Tuning a nanobody against a ubiquitin-like domain

The nanobody in this post covers a patch of strands and loops on a ubiquitin-like domain-containing protein from Blepharisma stoltei. The surface mixes nonpolar side chains, including several prolines, with a lysine, a glutamate and a histidine.

Target: MASVCFIFPNSSQKLEAEISGELTIRSVKQDLLSKRWPQDQISREKVDSLRFFCMGKELQDDQKLRDYSLPDTNVPIPIHVHIIKTSITRPESHGDGKWCCSCQMF

Starting nanobody: QVQLQESGGGLVQAGGSLRLSCAASAAGLRVEYMGWYRQAPGKERAAAAAAFSDGTTYAADSVKGRFTISRDNAKNTVYLQMNSLKPEDTAVYYCAADVYDGRYNFYWGQGTQVTVSS

All structures and binding outcomes here are computed, and none has been measured. Residues are numbered sequentially along each chain, not by an antibody scheme. Every replacement is in the nanobody, and each variant is built on and compared with the best design so far.

Q: How does tyrosine in place of Phe52, with tryptophan in place of Tyr104, rate? Phe52, in CDR2, rests against the target's Cys5, Ile7, Lys14 and Pro78, and Tyr104, in CDR3, against its His80.

A: Harmful, by prediction, so the pair is dropped. The variant has no reliable placement on the target. Both side chains grow, but neither can be blamed alone.

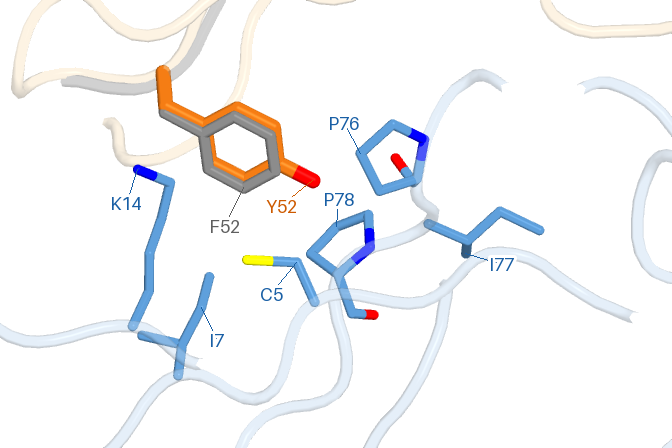
Tyrosine (orange) in place of Phe52 (gray), overlaid on the earlier pose, with target residues including Cys5, Ile7 and Lys14 in blue. Each close-up shows one of several predicted models, with close polar atoms joined by dashes; the text follows the consensus of the predictions, so the two can differ.

Q: Which word describes glycine in place of Ala50, a CDR2 residue that just grazes the target's Val75?

A: Decline, and a large predicted one, so alanine stays. No convincing complex emerges, perhaps because glycine loosens the backbone supporting CDR2.

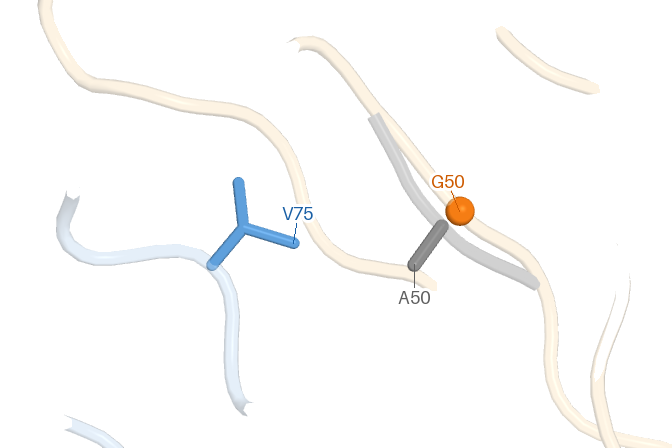
Glycine in place of Ala50, overlaid on the earlier pose beside the target's Val75.

Q: True or false: arginine in place of Tyr33, which leans from CDR1 onto the target's Pro78, weakens binding?

A: True, predicted binding is far weaker, and tyrosine stays. The binding position becomes uncertain. Aromatic rings stack well on proline, and a flexible, charged chain is probably a poor substitute.

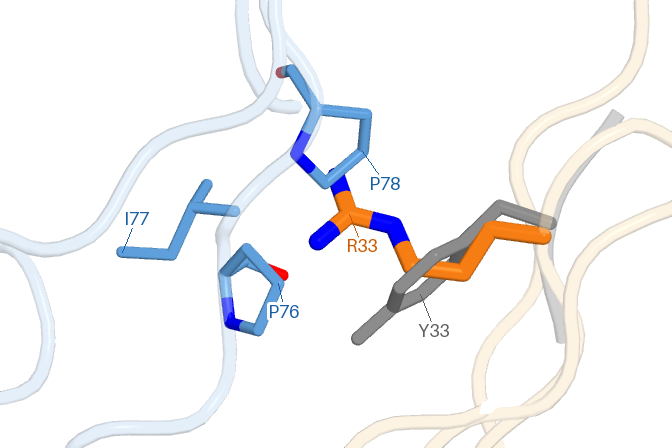
Arginine in place of Tyr33, overlaid on the earlier pose near the target's Pro76, Ile77 and Pro78.

Q: How does histidine in place of Tyr58 rate? This CDR2 tyrosine hydrogen bonds to the target's Glu16 and lies against both that residue and Pro76.

A: Beneficial, by prediction, and it is carried forward. Histidine keeps the hydrogen bond and the proline contact but no longer presses on the glutamate, while the nanobody's Phe52 leaves the target's Pro78. The shorter side chain may fit more comfortably.

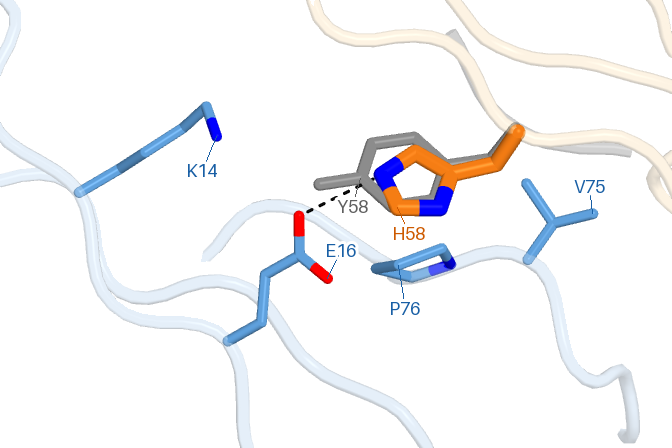
Histidine in place of Tyr58, near the target's Glu16 and Pro76.

Q: What follows from arginine in place of Tyr104, which now touches the target's Phe53 and His80?

A: Decline, predicted to be steep, so the variant is set aside. It has no dependable bound arrangement. Those two target rings plausibly prefer an aromatic neighbor to a positive charge.

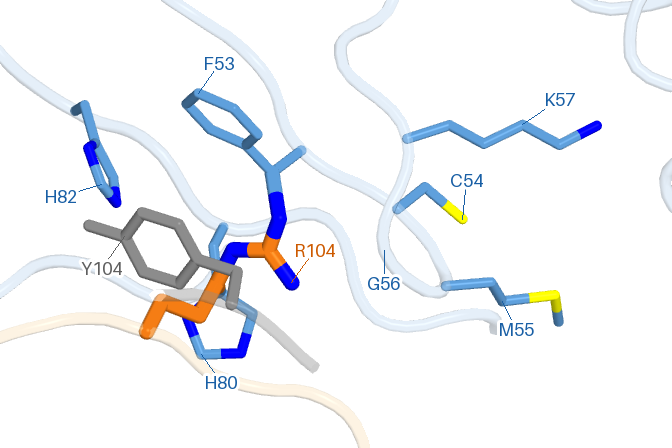
Arginine in place of Tyr104, near the target's Phe53, Met55 and His80.

Q: True or false: tyrosine in place of His58, with methionine in place of Phe106, weakens binding? His58 meets the target's Glu16 and Pro76, and Phe106, in CDR3, its Met55.

A: True, modelled binding falls sharply, and neither is kept. No clear docking results. Undoing the histidine gain probably contributes, but methionine's share is unknown.

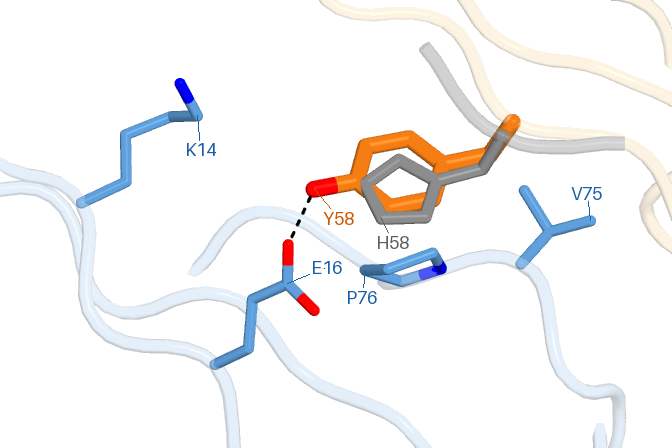
Tyrosine in place of His58, near the target's Glu16 and Pro76.

Q: What is the verdict on tryptophan in place of Ala50, which brushes the target's Val75?

A: Very harmful, the prediction says, so alanine remains. The complex cannot be modelled with confidence. Since glycine also fares badly, this position seems to need a side chain, but a small one.

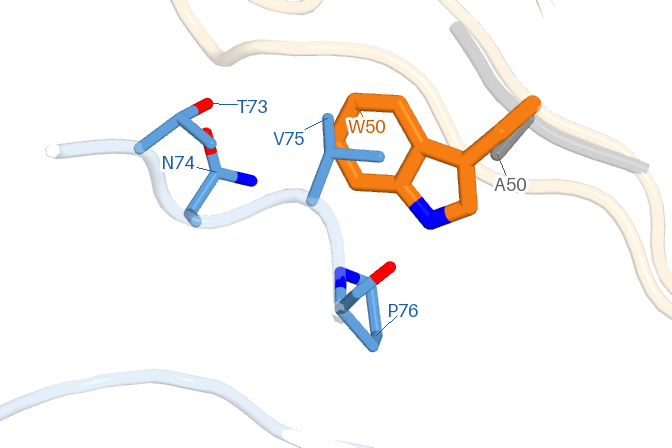
Tryptophan in place of Ala50, overlaid on the earlier pose near the target's Asn74, Val75 and Pro76.

Q: Which word sums up tryptophan in place of Phe106, whose ring sits on the target's Met55?

A: Improvement is predicted, and it joins His58 in the best design so far. Trp106 touches the target's Met55 and Pro78, and the nanobody's framework Tyr37 gains contact with the target's Ile77. The broader ring likely covers more nonpolar surface.

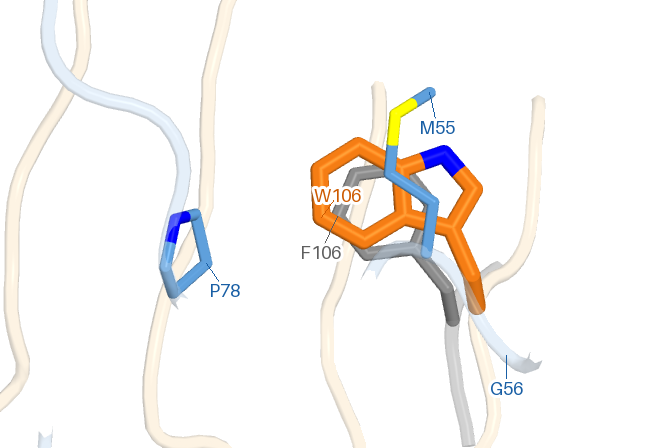
Tryptophan in place of Phe106, near the target's Met55, Gly56 and Pro78.

Q: True or false: tyrosine in place of Asp54, the CDR2 salt bridge partner of the target's Lys14, weakens binding?

A: True, computed binding is weaker, so aspartate stays. Tyrosine lies against the lysine without pairing its charge, and the nanobody's Thr56 and Phe52 lose their respective hydrogen bond and contact with it. Packing apparently cannot repay those losses.

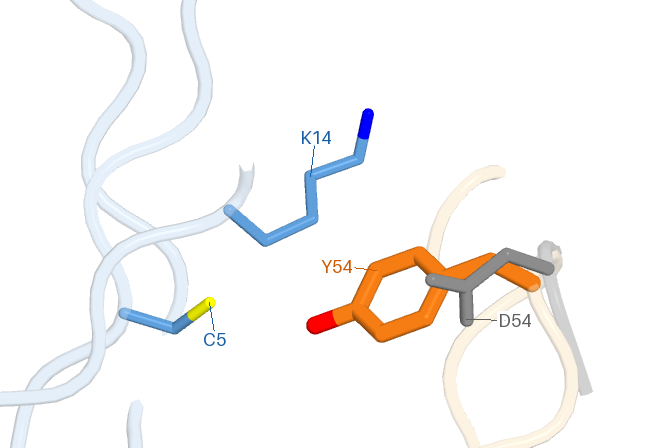
Tyrosine in place of Asp54, near the target's Cys5 and Lys14.

Q: How does leucine in place of Phe52 rate, given that the ring covers the target's Cys5, Ile7 and Lys14?

A: Very harmful, by prediction, and it is discarded. Of those partners, leucine retains only the lysine. Elsewhere, the nanobody's His58 gains the target's Val75, and its Tyr37 loses the target's Ile77. Leucine is nonpolar but probably lacks the reach.

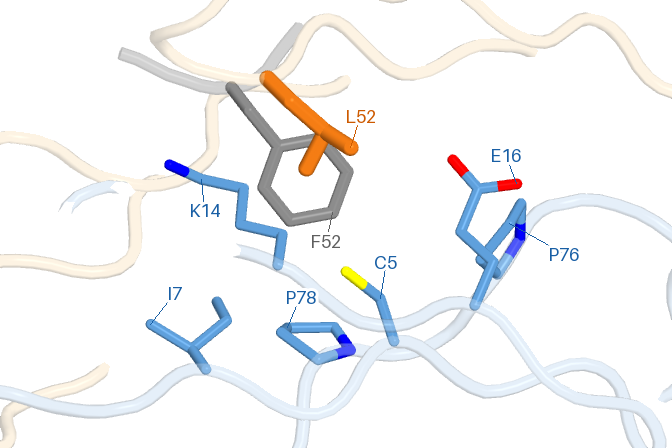
Leucine in place of Phe52, near the target's Cys5, Ile7 and Lys14.

Q: Which word fits tryptophan in place of Phe52, with phenylalanine in place of Trp106? Phe52 touches the target's Cys5, Ile7 and Lys14, and Trp106 its Met55 and Pro78.

A: Decline, computed to be large, so both are dropped. Trp52 keeps the old contacts and adds the target's Pro78, which Phe106 gives up. Reversing the earlier gain likely hurts, though the contacts do not explain so large a fall.

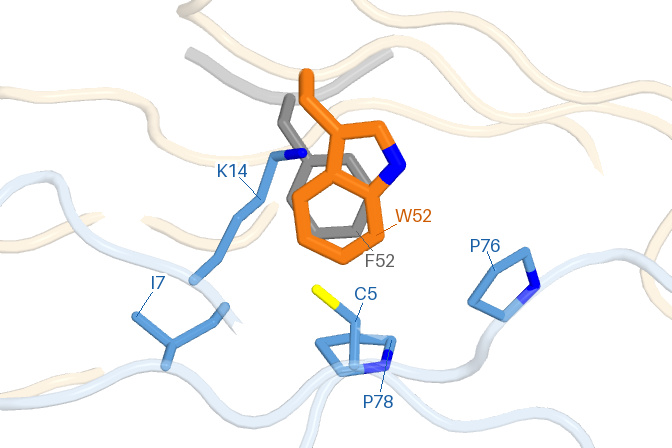
Tryptophan in place of Phe52, near the target's Cys5, Ile7 and Pro78.

Q: True or false: proline in place of Phe52, the ring over the target's Cys5, Ile7 and Lys14, weakens binding?

A: True, expected binding is much weaker, and phenylalanine stays. No trustworthy complex appears. Proline removes the aromatic surface and may also distort CDR2.

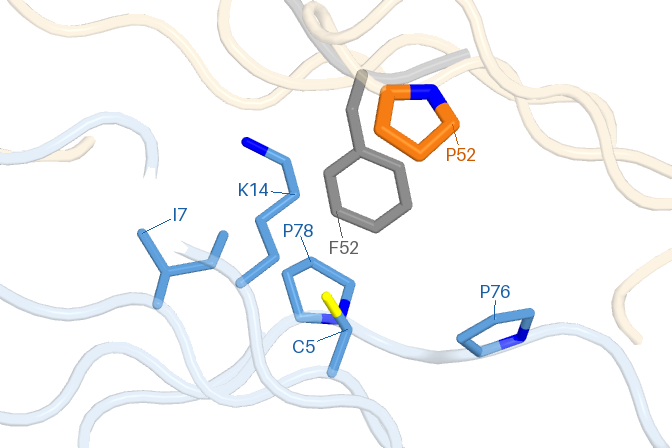
Proline in place of Phe52, near the target's Cys5, Ile7 and Lys14.

Q: How does valine in place of Arg30, with tryptophan in place of Tyr104, rate? Arg30, in CDR1, has no consistent target contact, while Tyr104 meets the target's Phe53 and His80.

A: Beneficial, by prediction, and both are carried forward. Val30 also lacks a steady partner, and Trp104 keeps only the target's His80. The nanobody's Arg103 gains a hydrogen bond to the backbone of the target's Gly56, while its Tyr37 loses the target's Ile77. CDR3 may settle better, but neither replacement can take sole credit.

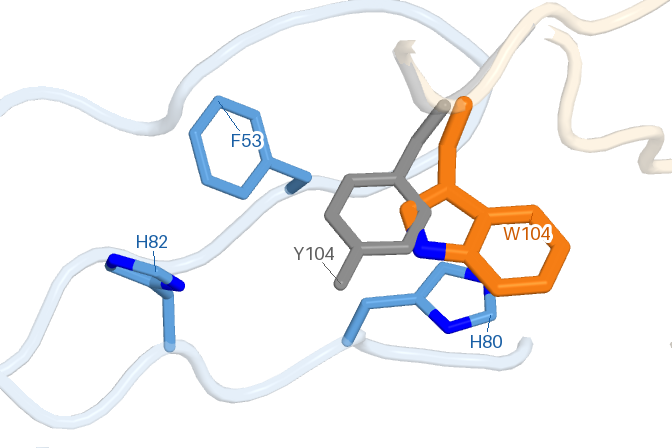
Tryptophan in place of Tyr104, near the target's Phe53, His80 and His82.

Q: What is the effect of phenylalanine in place of His58, which hydrogen bonds to the target's Glu16 and touches its Pro76?

A: None to speak of is predicted, so histidine stays. Phenylalanine lies against both residues without the hydrogen bond. That bond seems dispensable, and tyrosine's earlier disadvantage may come from its extra length.

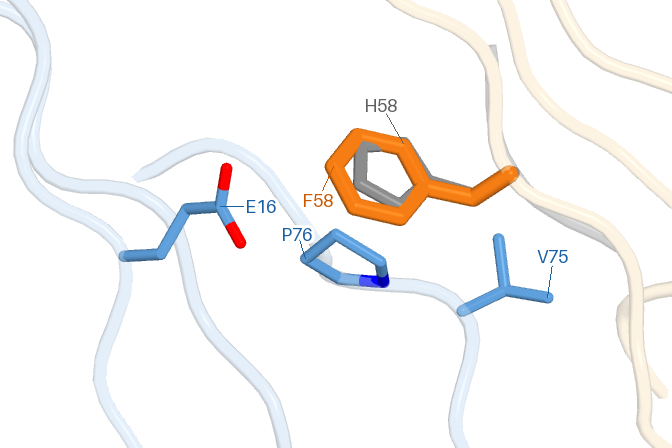
Phenylalanine in place of His58, near the target's Glu16, Val75 and Pro76.

Q: True or false: glutamate in place of both Phe52 and Asp54 weakens binding? Phe52 now rests on the target's Cys5, Ile7 and Pro76, and Asp54 pairs with its Lys14.

A: True, predicted binding drops greatly, and neither is kept. Both glutamates and the nanobody's Glu32 form salt bridges with that lysine, but Glu52 sits near the target's like-charged Glu16. Hydrogen bonds from the nanobody's Thr56, His58 and Arg103 vanish. Repulsion and lost interactions probably outweigh the extra charge pairs.

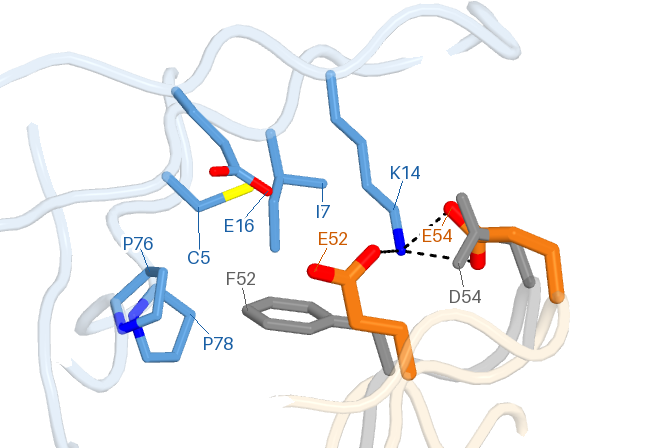
Glutamate in place of Phe52 and Asp54, near the target's Ile7, Lys14 and Glu16.

Q: How does leucine in place of Phe52, with histidine in place of Asp54, rate? The ring covers the target's Cys5, Ile7 and Pro76, and the aspartate bridges to its Lys14.

A: Very harmful, by prediction, so the pair is dropped. Leu52 touches only the lysine, and His54 merely skims it and the target's Ser12. The lysine gains a salt bridge with the nanobody's Glu32 but loses its hydrogen bond to the nanobody's Thr56. Losing both the ring and the original charge pair likely explains the fall.

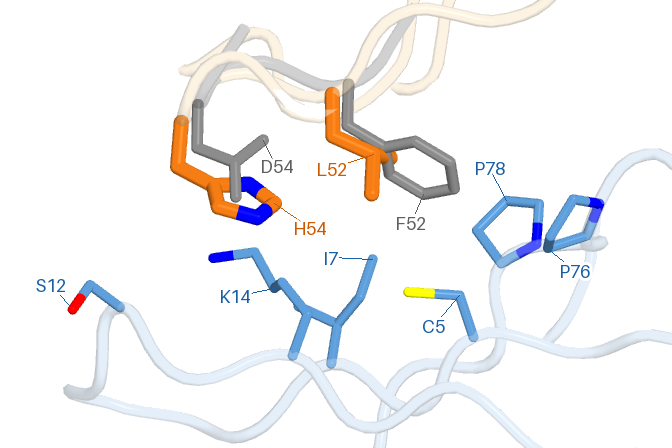
Leucine in place of Phe52 and histidine in place of Asp54, near the target's Ile7, Ser12 and Lys14.

The best design overall carries Val30, His58, Trp104 and Trp106. Its interface is modelled confidently, and it is predicted to bind far better than the start.

Final nanobody: QVQLQESGGGLVQAGGSLRLSCAASAAGLVVEYMGWYRQAPGKERAAAAAAFSDGTTHAADSVKGRFTISRDNAKNTVYLQMNSLKPEDTAVYYCAADVYDGRWNWYWGQGTQVTVSS

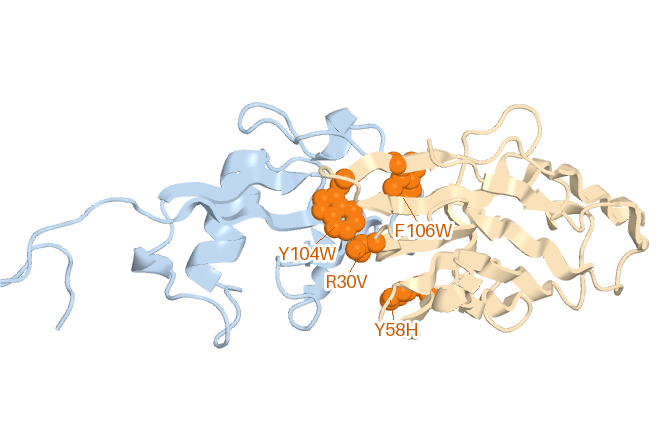
The final complex, with the target pale blue, the nanobody pale orange and side chains that differ from the start as orange spheres.

For this target, the predictions favor a nanobody that lays rings on the nonpolar surface: Phe52 on the target's Cys5 and Ile7, Tyr33 on its Pro78, and Trp106 across its Met55 and Pro78. Position 104 suits an aromatic beside the target's His80, though tryptophan's gain appears only alongside Val30. They also favor Asp54 and Thr56 holding the target's Lys14, histidine or phenylalanine at 58, and alanine at 50. They argue against arginine at 33 or 104, glycine or tryptophan at 50, nonaromatic residues at 52, and giving up the negative charge at 54.